# A nanobody against the strands of a bacterial Ig-like domain

The target is a bacterial Ig-like domain-containing protein: MNSRSIIKACLWTLLFFSTTALASETRLVVRARARDGKFIGTSMGGVRVVLRDGQTGQVLASGVTAGSTGNTQTLMKQPQVRGALLADESSAKFTATLDIAEPRLVTVEVSGPLAQRQALATSTTQLWLLPGKHLEGDGLILELPGFVVDVLTPSAHEFIKLSKDKQLTVPLRANLTLMCGCPTEPKGLWDSSRYELQATVKHNGKPLTQVPLKYAGKTSTFEAELSVQQQGAYEVTVTAYDPATGNTGVDSTTFIVEG

The starting binder is a nanobody (VHH) of 122 residues: ELQLVESGGGLVQAGGSLTVSCAASGRISDINYLAWSRQAPGKERELVAGIRRSGGTNYADTVKGRFTISRDNAKNTLYLQMNSLKPEDTAMYYCAATGPRFTTLLEDFDYWGQGTQVTVSG

Structure prediction before any mutation:
């Protein structure tokens, strides 16, 4: 038996014993919840989720939340009980699957609702992920504050002619929901009677007037009438504000009046 | 520098099986997620299956139980074994790769092959 062969074998065996811990599959469920509302899911296009390495900024995972807004009784009508789940199996989520060999600081960013880009908001947090230690069930829930304001009429850059008397009434209509798409109406679960909805109007870049919007008799729909008497370009900015929650929303449109 | 070339597409009868392959060359060590996608005529491209560097796999619900993704690290080749094929599986099949460890978004894949056609006749 050759002693050089034994020494070489032992040396190679020692080299193979040096090194790194094996990566473990690590799952993270991410959900987004509207402030004063439910989960943000497929009906609003979901939210974009990006996980980044907290040290390098490298993207580790990305996706979009999908699923339902969740259970209204659990989310809106009963007190939160410590340790009880808010989400059910249908509740909107994104599950990231990572392979981690050591503890990793991760930045999680959600942006949405994706189907209503004029209302897009972003929320970011950080957490340590540990190899093989999953965060599932409710997962990581990030809050997106705000309202979705969606101006329905007048359409952007719509041309409207003055009447013969130079009197024109332009109907203004807007939709208002929470970030989850949750509907608003007087005396509803999301009670719009306390919300402040206004249209601020500019004519040719100069302030002209402000008018309140009122419930139009149809869920999530609000209206006003704009009186205009001059040709030119009009910009209408609709704002919504809930003093009880601090939720805000904004959308704008333009229209052109011709003689 | 990473290149992806698909092969193995063709015509197969419904109920049959087919394996498509994707040969990868160049800078493979930077890639954390390899995937197959497909695009049927008149439809949007969709992810079908993915495999992580660790060997962990993910499948679309429409193919789960029928398709198997695998890789051969010695040959730098990604495979998709398709069993119990249906006419609905007719599509151009594309190999894709990304630096992110995991994504469900088509726009986040950095590298794409040119595709191989799979046609399933009834």
């Amino acid at each position: 038996m050759n002693s050089r062969s034994i020494i070489k074998a032992c040396l190679w065996t020692l080299l193979f014993f040096s090194t790194t811990a094996l990566a473990s599959e690590t799952r993270l469920v991410v959900r987004a919840r509207a402030r004063d509302g439910k989960f943000i899911g497929t009906s609003m296009g979901g939210v974009r989720v990006v996980l980044r390495d907290g040290q390098t900024g490298q993207v580790l995972a990305s996706g979009v939340t999908a699923g339902s807004t969740g259970n209204t009784q659990t989310l809106m009508k009963q007190p939160q009980v410590r340790g009880a789940l808010l989400a059910d199996e249908s509740s909107a989520k994104f599950t990231a699957t990572l392979d981690i060999a050591e503890p990793r600081l991760v930045t999680v960013e959600v942006s949405g609702p994706l189907a209503q880009r004029q209302a897009l908001a972003t929320s970011t947090t950080q957490l340590w992920l540990l190899p093989g230690k999953h965060l599932e069930g409710d997962g990581l829930i990030l809050e997106l504050p705000g309202f979705v304001v969606d101006v329905l009429t007048p359409s952007a850059h719509e041309f409207i002619k003055l009447s013969k008397d130079k009197q024109l009434t332009v109907p203004l209509r807007a939709n208002l929901t929470l970030m989850c798409g949750c509907p608003t109406e007087p005396k509803g679960l999301w009670d719009s009677s306390r919300y402040e909805l206004q249209a601020t109007v500019k004519h040719n870049g100069k302030p002209l007037t402000q008018v309140p919007l009122k419930y139009a008799g149809k869920t999530s729909t609000f209206e006003a009438e704009l009186s205009v008497q001059q040709q030119g370009a009009y910009e209408v900015t609709v704002t919504a504000y809930d003093p009880a929650t601090g939720n805000t929303g904004v959308d704008s449109t333009t229209f052109i009046v011709e003689g | 520098e990473l290149q992806l070339v698909e092969s193995g597409g063709g015509l197969v009868q419904a109920g049959g099986s087919l394996t498509v392959s994707c040969a990868a060359s160049g800078r493979i060590s930077d890639i954390n997620y390899l995937a197959w996608s497909r695009q049927a005529p008149g439809k949007e491209r969709e992810l079908v299956a993915g495999i992580r560097r660790s060997g962990g796999t993910n499948y679309a619900d429409t193919v789960k139980g029928r398709f198997t993704i695998s890789r051969d690290n010695a040959k730098n080749t990604l495979y998709l074994q398709m069993n119990s094929l249906k006419p609905e599986d007719t599509a151009m099949y594309y190999c894709a790769a990304t630096g992110p460890r995991f994504t469900t978004l088509l726009e986040d894949f950095d590298y794409w092959g040119q595709g191989t056609q799979v046609t399933v006749s009834g």

The site lies almost entirely on β-strands. One stretch of the target runs from L60 to V64, with the loop residue V59 just ahead of it, and another runs from F94 to D99. The charged target residues E25, R48 and R104 complete the surface. The binder's CDR3 lies along the first stretch, pairing backbone to backbone with L60 and S62, while its CDR2 meets E25, T97 and D99.

Numbering is sequential along each chain and follows no antibody scheme. All the structures here, and every gain, loss or tie in binding, are computational estimates rather than measurements.

## CDR1, outside the contact surface

In the first round, D30→G makes predicted binding stronger. Binder position 30 sits in CDR1 and has no persistent contact with the target as either aspartate or glycine, so the contacts do not explain the gain. Glycine removes a negative charge and allows backbone angles that other residues find difficult, and either could help indirectly. G30 is carried forward in the best design so far.

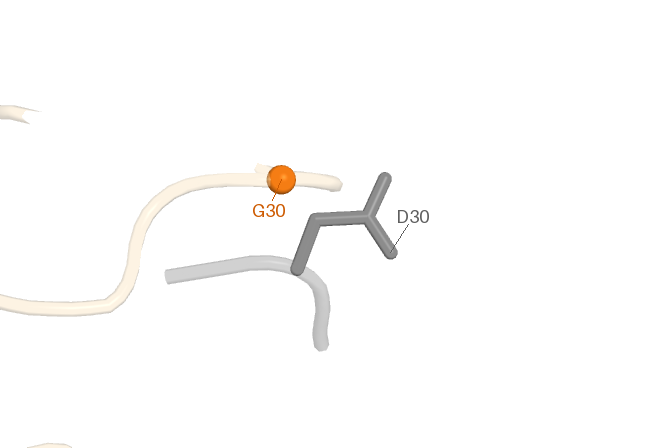
D30→G is shown with the old side chain in gray and the new residue in orange; target residues are blue in the close-ups, though none is near enough to appear here. The close-ups each come from a single predicted structure, whose polar contacts are dashed; the discussion ignores those that don't recur across predictions.

## CDR3 beside target L60 and R104

For R101→L, the predicted call is no real difference. Binder R101 makes a main-chain hydrogen bond with target L60 and rests against that residue, but it also brings a positive charge close to target R104. Leucine keeps the contacts with L60 and removes the charge. One might expect that relief to help, so perhaps a purely hydrophobic side chain has an offsetting cost in this partly polar spot. The replacement is not kept.

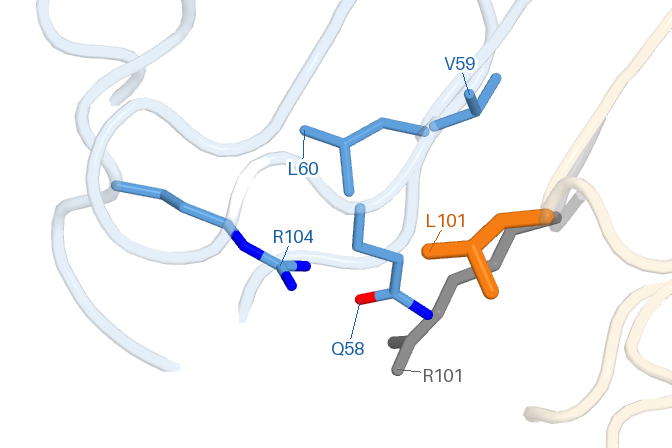
R101→L is shown beside target Q58, V59, L60 and R104.

## The polar contacts at target D99, R48 and E25

The expected effect of S54→K on affinity is strongly detrimental. In CDR2, binder S54 sits against target D99 and hydrogen-bonds to it. With lysine there, the nanobody cannot be placed reliably on the target. Lysine next to aspartate looks attractive on paper, but a position this close probably suits a short hydroxyl and leaves little room for a long chain. Serine stays.

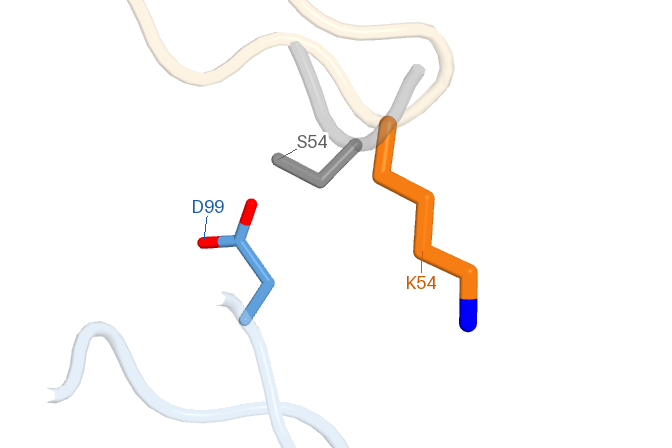
S54→K is laid onto the earlier design's pose, next to target D99.

The next round changes CDR3 with D108→N, and the predicted outcome is a steep decline in binding. Binder D108 forms a salt bridge with target R48 and a hydrogen bond with target S62, whereas the asparagine variant has no dependable bound arrangement. Asparagine is nearly the same size and can still hydrogen-bond, which points to the negative charge as the property that matters.

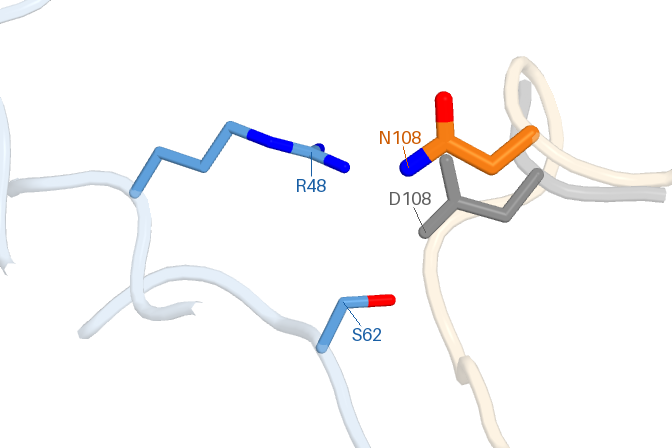
D108→N is overlaid on the earlier pose, with target R48 and S62.

Once D108→Y is introduced, the nanobody is predicted to become a much weaker binder. Again the model gives no trustworthy complex from which to read new contacts. Tyrosine offers a hydroxyl but no charge to pair with target R48, and its ring may also crowd target S62. The two replacements share the loss of the carboxylate, and the binder keeps D108.

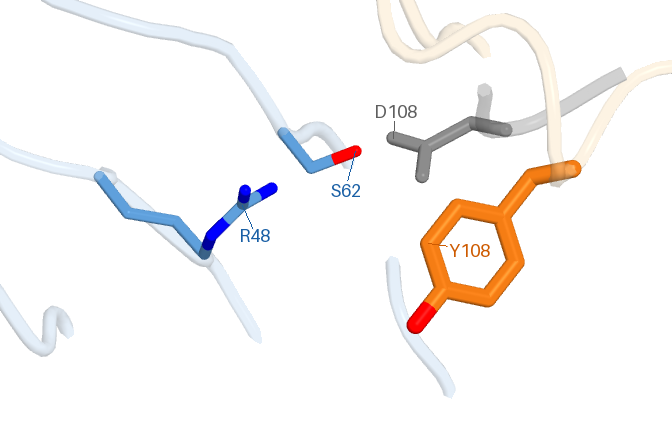
D108→Y is shown with target R48 and S62.

Back in CDR2, the R52→K form of the binder is expected to grip the target far less tightly. Binder R52 forms salt bridges with target E25 and D99 and lies against T97 and D99. Lysine preserves the charge, yet the variant finds no convincing placement. Arginine's flat guanidinium group can share hydrogen bonds between neighbouring carboxylates, a geometry that lysine's compact amine may be unable to copy.

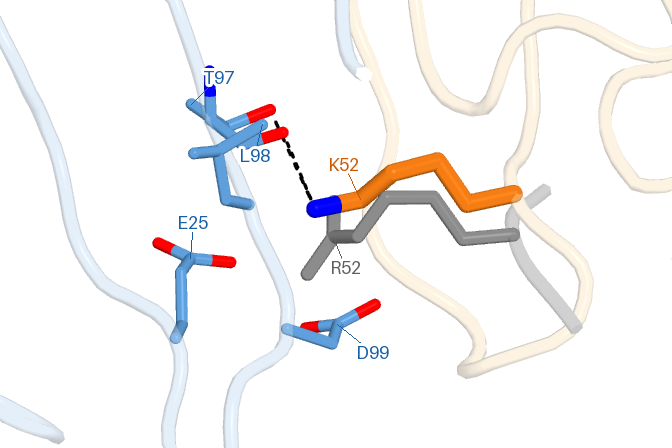
R52→K is shown among target E25, T97, L98 and D99.

At the same position, R52→T makes predicted binding about the same. The salt bridges go, but threonine still touches target T97 and hydrogen-bonds to D99. The interface adjusts around it: binder R53 and S54 gain backbone hydrogen bonds to D99, while S54 stops packing against that residue. In CDR3, P100 shifts from target V59 to Q58, and R101 loses its main-chain bond with target L60.

A positive charge at binder position 52 is therefore dispensable in these models. A short polar residue seems to let CDR2 engage D99 in another way, which the longer lysine may not allow. With no net gain, the best design so far retains R52.

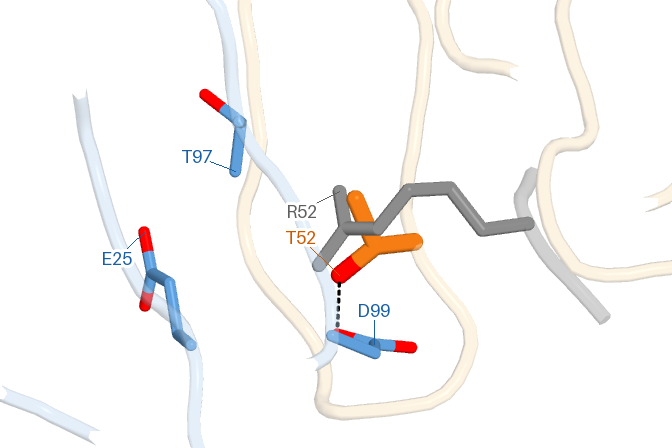
R52→T is shown with target E25, T97 and D99.

## CDR3 across the target strands

For F102→S, the computed call is much worse. Binder F102 pairs its backbone with target L60 and S62, while its ring lies against A61, F94, A96 and T97, spanning both stretches of the site. The serine variant has no reliable docked position. Serine could in principle make the same backbone bonds, so the likely loss is the ring's cover over this largely hydrophobic patch.

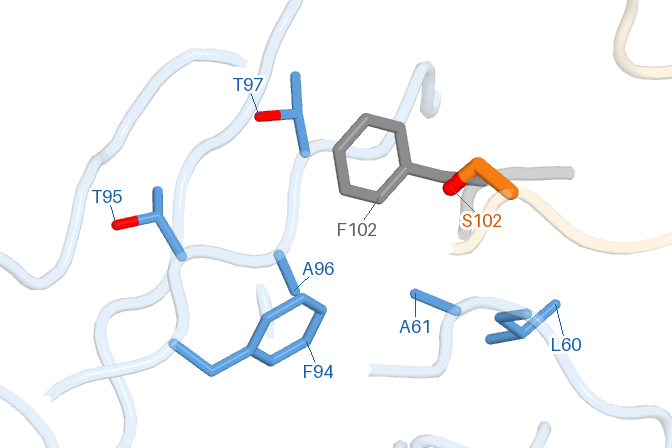
F102→S is shown against target L60, A61 and F94 through T97.

The modelled effect of L105→R on affinity is severely detrimental. Binder L105 rests on target G63 and V64, where glycine's lack of a side chain lets a neighbour come close to the strand. With arginine, the bound arrangement becomes uncertain. Plausibly a long, charged side chain suits this small nonpolar surface poorly, especially with target R48 nearby. Leucine stays.

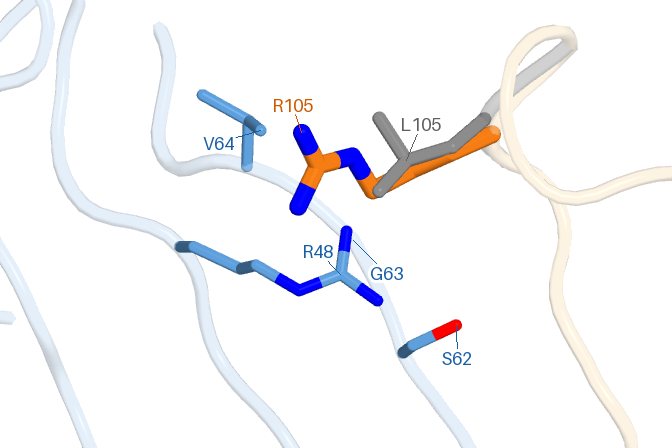
L105→R is laid onto the earlier pose, beside target R48, S62, G63 and V64.

Another change is made to the binder, F102→G, and the expected outcome is a large decline in binding. Glycine leaves no side chain to cover target A61, F94, A96 and T97, and no credible complex emerges. It may also loosen the segment of backbone that pairs with the target strand, although the serine result suggests that losing the ring is damaging enough.

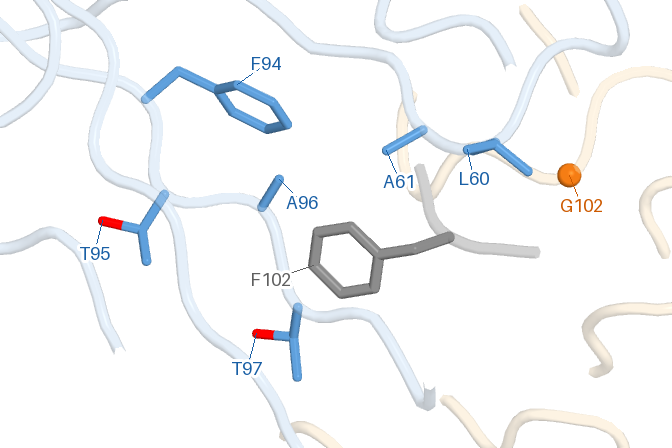
F102→G is overlaid on the earlier pose, with target L60, A61 and F94 through T97.

With F102→V introduced, the nanobody becomes a far weaker binder in the prediction. Valine keeps the position hydrophobic, but this variant too lacks a well-defined place on the target. It is short and branches close to the backbone, so it probably cannot reach across target A61, F94 and A96 as the ring does. Size and shape appear to matter along with hydrophobicity, and F102 is retained.

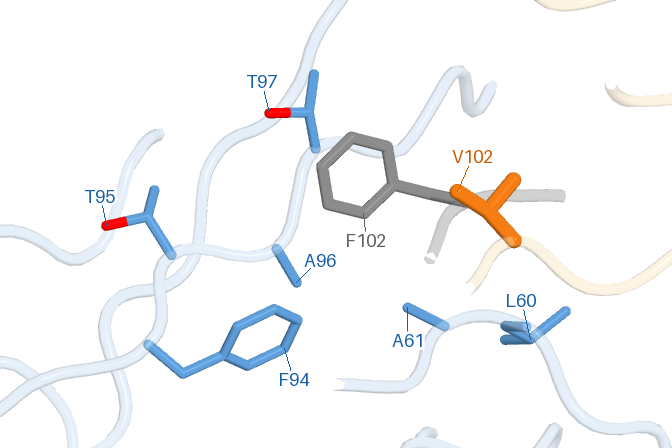
F102→V is set on the earlier pose, facing target L60, A61 and F94 through T97.

The L105→F form is predicted to hold the target much less tightly. Here there is a complex to inspect: phenylalanine still lies on target G63 and V64 and now also presses against R48. Meanwhile, binder E107 loses its salt bridge with R48, and binder R101 loses its backbone bond with target L60. The larger ring seems to gain its extra packing at the expense of more useful polar contacts. The best design so far keeps L105.

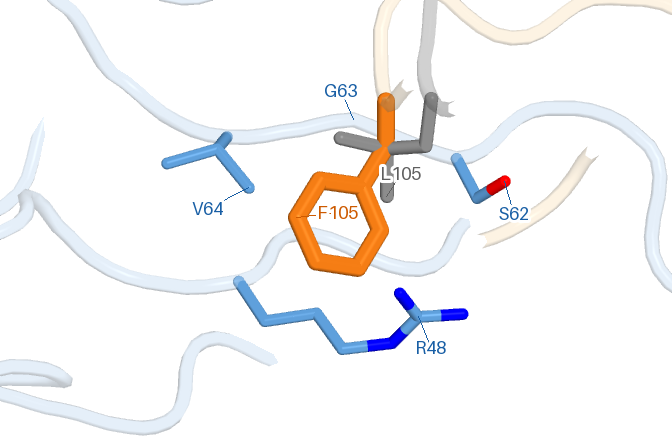
L105→F is shown with target R48, S62, G63 and V64.

T103→R makes computed binding much weaker. Binder T103 hydrogen-bonds to both the backbone and the side chain of target S62, in the middle of the paired segment. The arginine variant cannot be positioned with any certainty. Threonine holds its hydroxyl close to the main chain, which suits closely apposed strands, and arginine probably both forfeits that geometry and adds awkward bulk. Threonine stays.

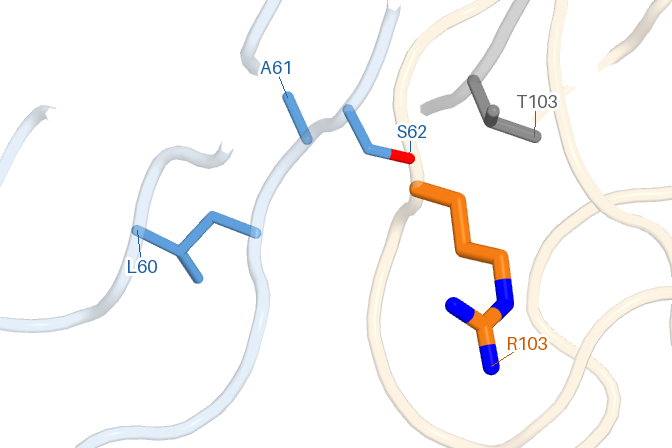
T103→R is laid onto the earlier pose, along target L60, A61 and S62.

## CDR3 between target L60 and D99

For R101→Q, the predicted call is much better. Glutamine preserves the main-chain bond with target L60 and removes the positive charge near target R104. Its packing moves from L60 to target L98, and it hydrogen-bonds to the backbone of D99, a contact that arginine shows in the starting design but not in the G30 design. Next door, binder F102 gives up its contact with target T97.

Leucine also removes the charge at this position and brings no gain, so relief of repulsion is unlikely to be the whole explanation. The advantage probably comes from a side chain that is neutral and can still hydrogen-bond. Q101 joins G30 in the best design so far.

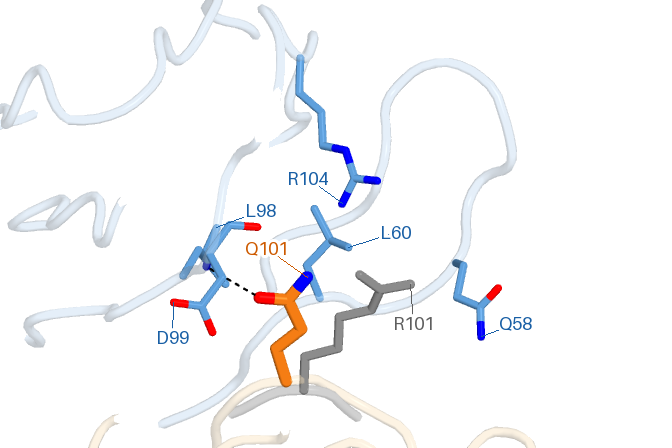
R101→Q is shown among target Q58, L60, L98, D99 and R104.

## CDR3 at target S62 and the F94 patch

T103→R is now made alongside Q101, and its expected effect on affinity is strongly detrimental. Binder T103 has the same hydrogen bonds to target S62 in this background, and the arginine variant again yields no reliable complex. The improvement two residues away does not appear to relax the requirements here, so T103 is kept.

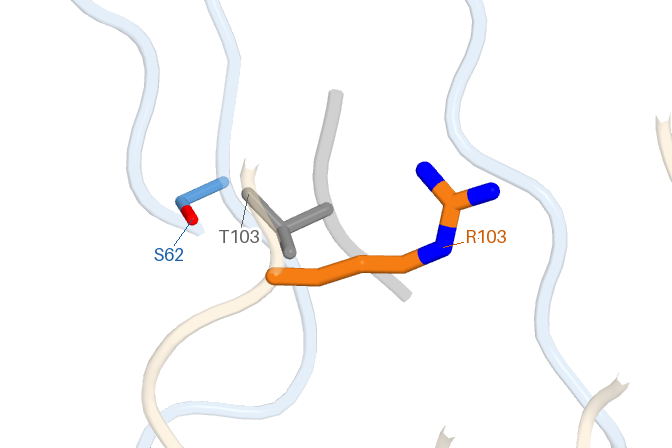
T103→R is overlaid on the earlier design's pose, beside target S62.

F102→G is also made in the Q101 design, and the modelled outcome is a sharp decline in binding. The binder's ring here covers target A61, F94 and A96, and without it the nanobody has no settled placement. Since F102 no longer touches target T97 in this background, its value probably lies mainly with the hydrophobic residues.

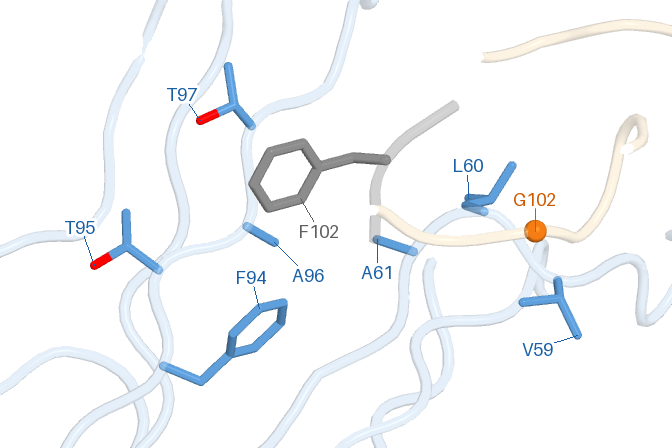
F102→G is laid onto the earlier pose, with target V59, L60, A61 and F94 through T97.

Once F102→Y is introduced, the nanobody is predicted to be neither a tighter nor a weaker binder. Tyrosine preserves the backbone bonds with target L60 and S62 and covers A61, F94 and A96 as phenylalanine does. Its hydroxyl adds no new contact. Set beside serine, glycine and valine, this supports the idea that the patch favors an aromatic ring. F102 stays.

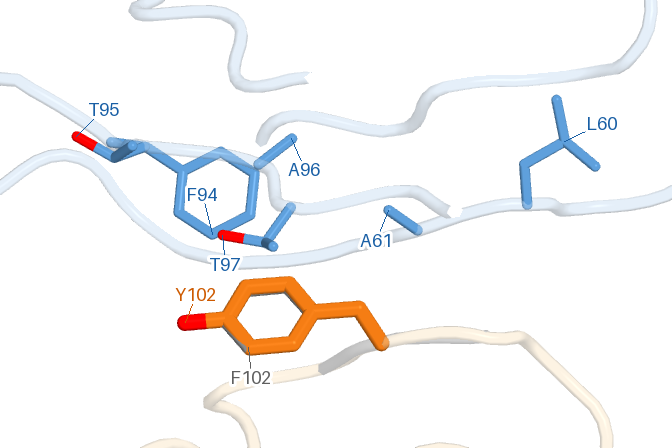
F102→Y is shown against target L60, A61 and F94 through T97.

## The whole interface

The best design overall carries D30→G and R101→Q. It is predicted to bind far better than the starting nanobody, and its interface is modelled with confidence.

Its sequence is: ELQLVESGGGLVQAGGSLTVSCAASGRISGINYLAWSRQAPGKERELVAGIRRSGGTNYADTVKGRFTISRDNAKNTLYLQMNSLKPEDTAMYYCAATGPQFTTLLEDFDYWGQGTQVTVSG

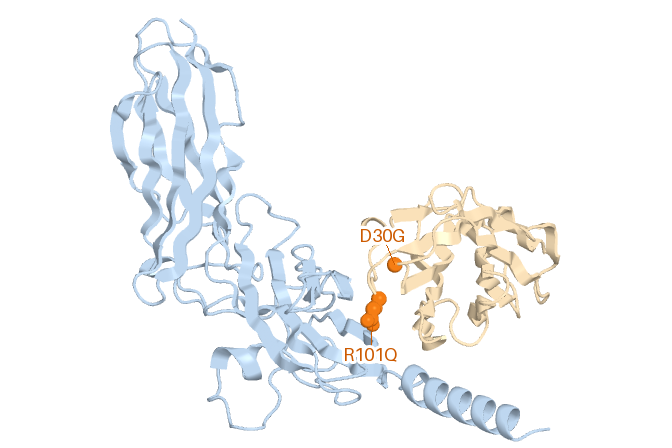
The final complex is shown with the target in pale blue, the binder in pale orange and the side chains that differ from the start as orange spheres.

The predictions favor a binder whose CDR3 pairs its backbone with target L60 and S62 through positions 101, 102 and 104. Along that segment, they prefer neutral, polar glutamine at 101, an aromatic ring at 102 over target A61, F94 and A96, and threonine at 103 to hydrogen-bond with S62. Leucine suits binder position 105 against target G63 and V64. A carboxylate is favored at 108 facing target R48, which binder E107 also engages, although E107 itself is never varied.

In CDR2, the models favor a small hydroxyl at 54 beside target D99, and they accept either arginine or threonine at 52, each with its own set of contacts. Glycine is preferred to aspartate at binder position 30, for reasons the interface does not reveal.

On the binder, the predictions argue against shrinking the side chain at 102, removing the charge at 108, placing phenylalanine at 105, or introducing lysine at 52 or 54 or arginine at 103 or 105. Even beside the target's acidic residues, a complementary charge seems to help only when the side chain carrying it has the length and shape to fit.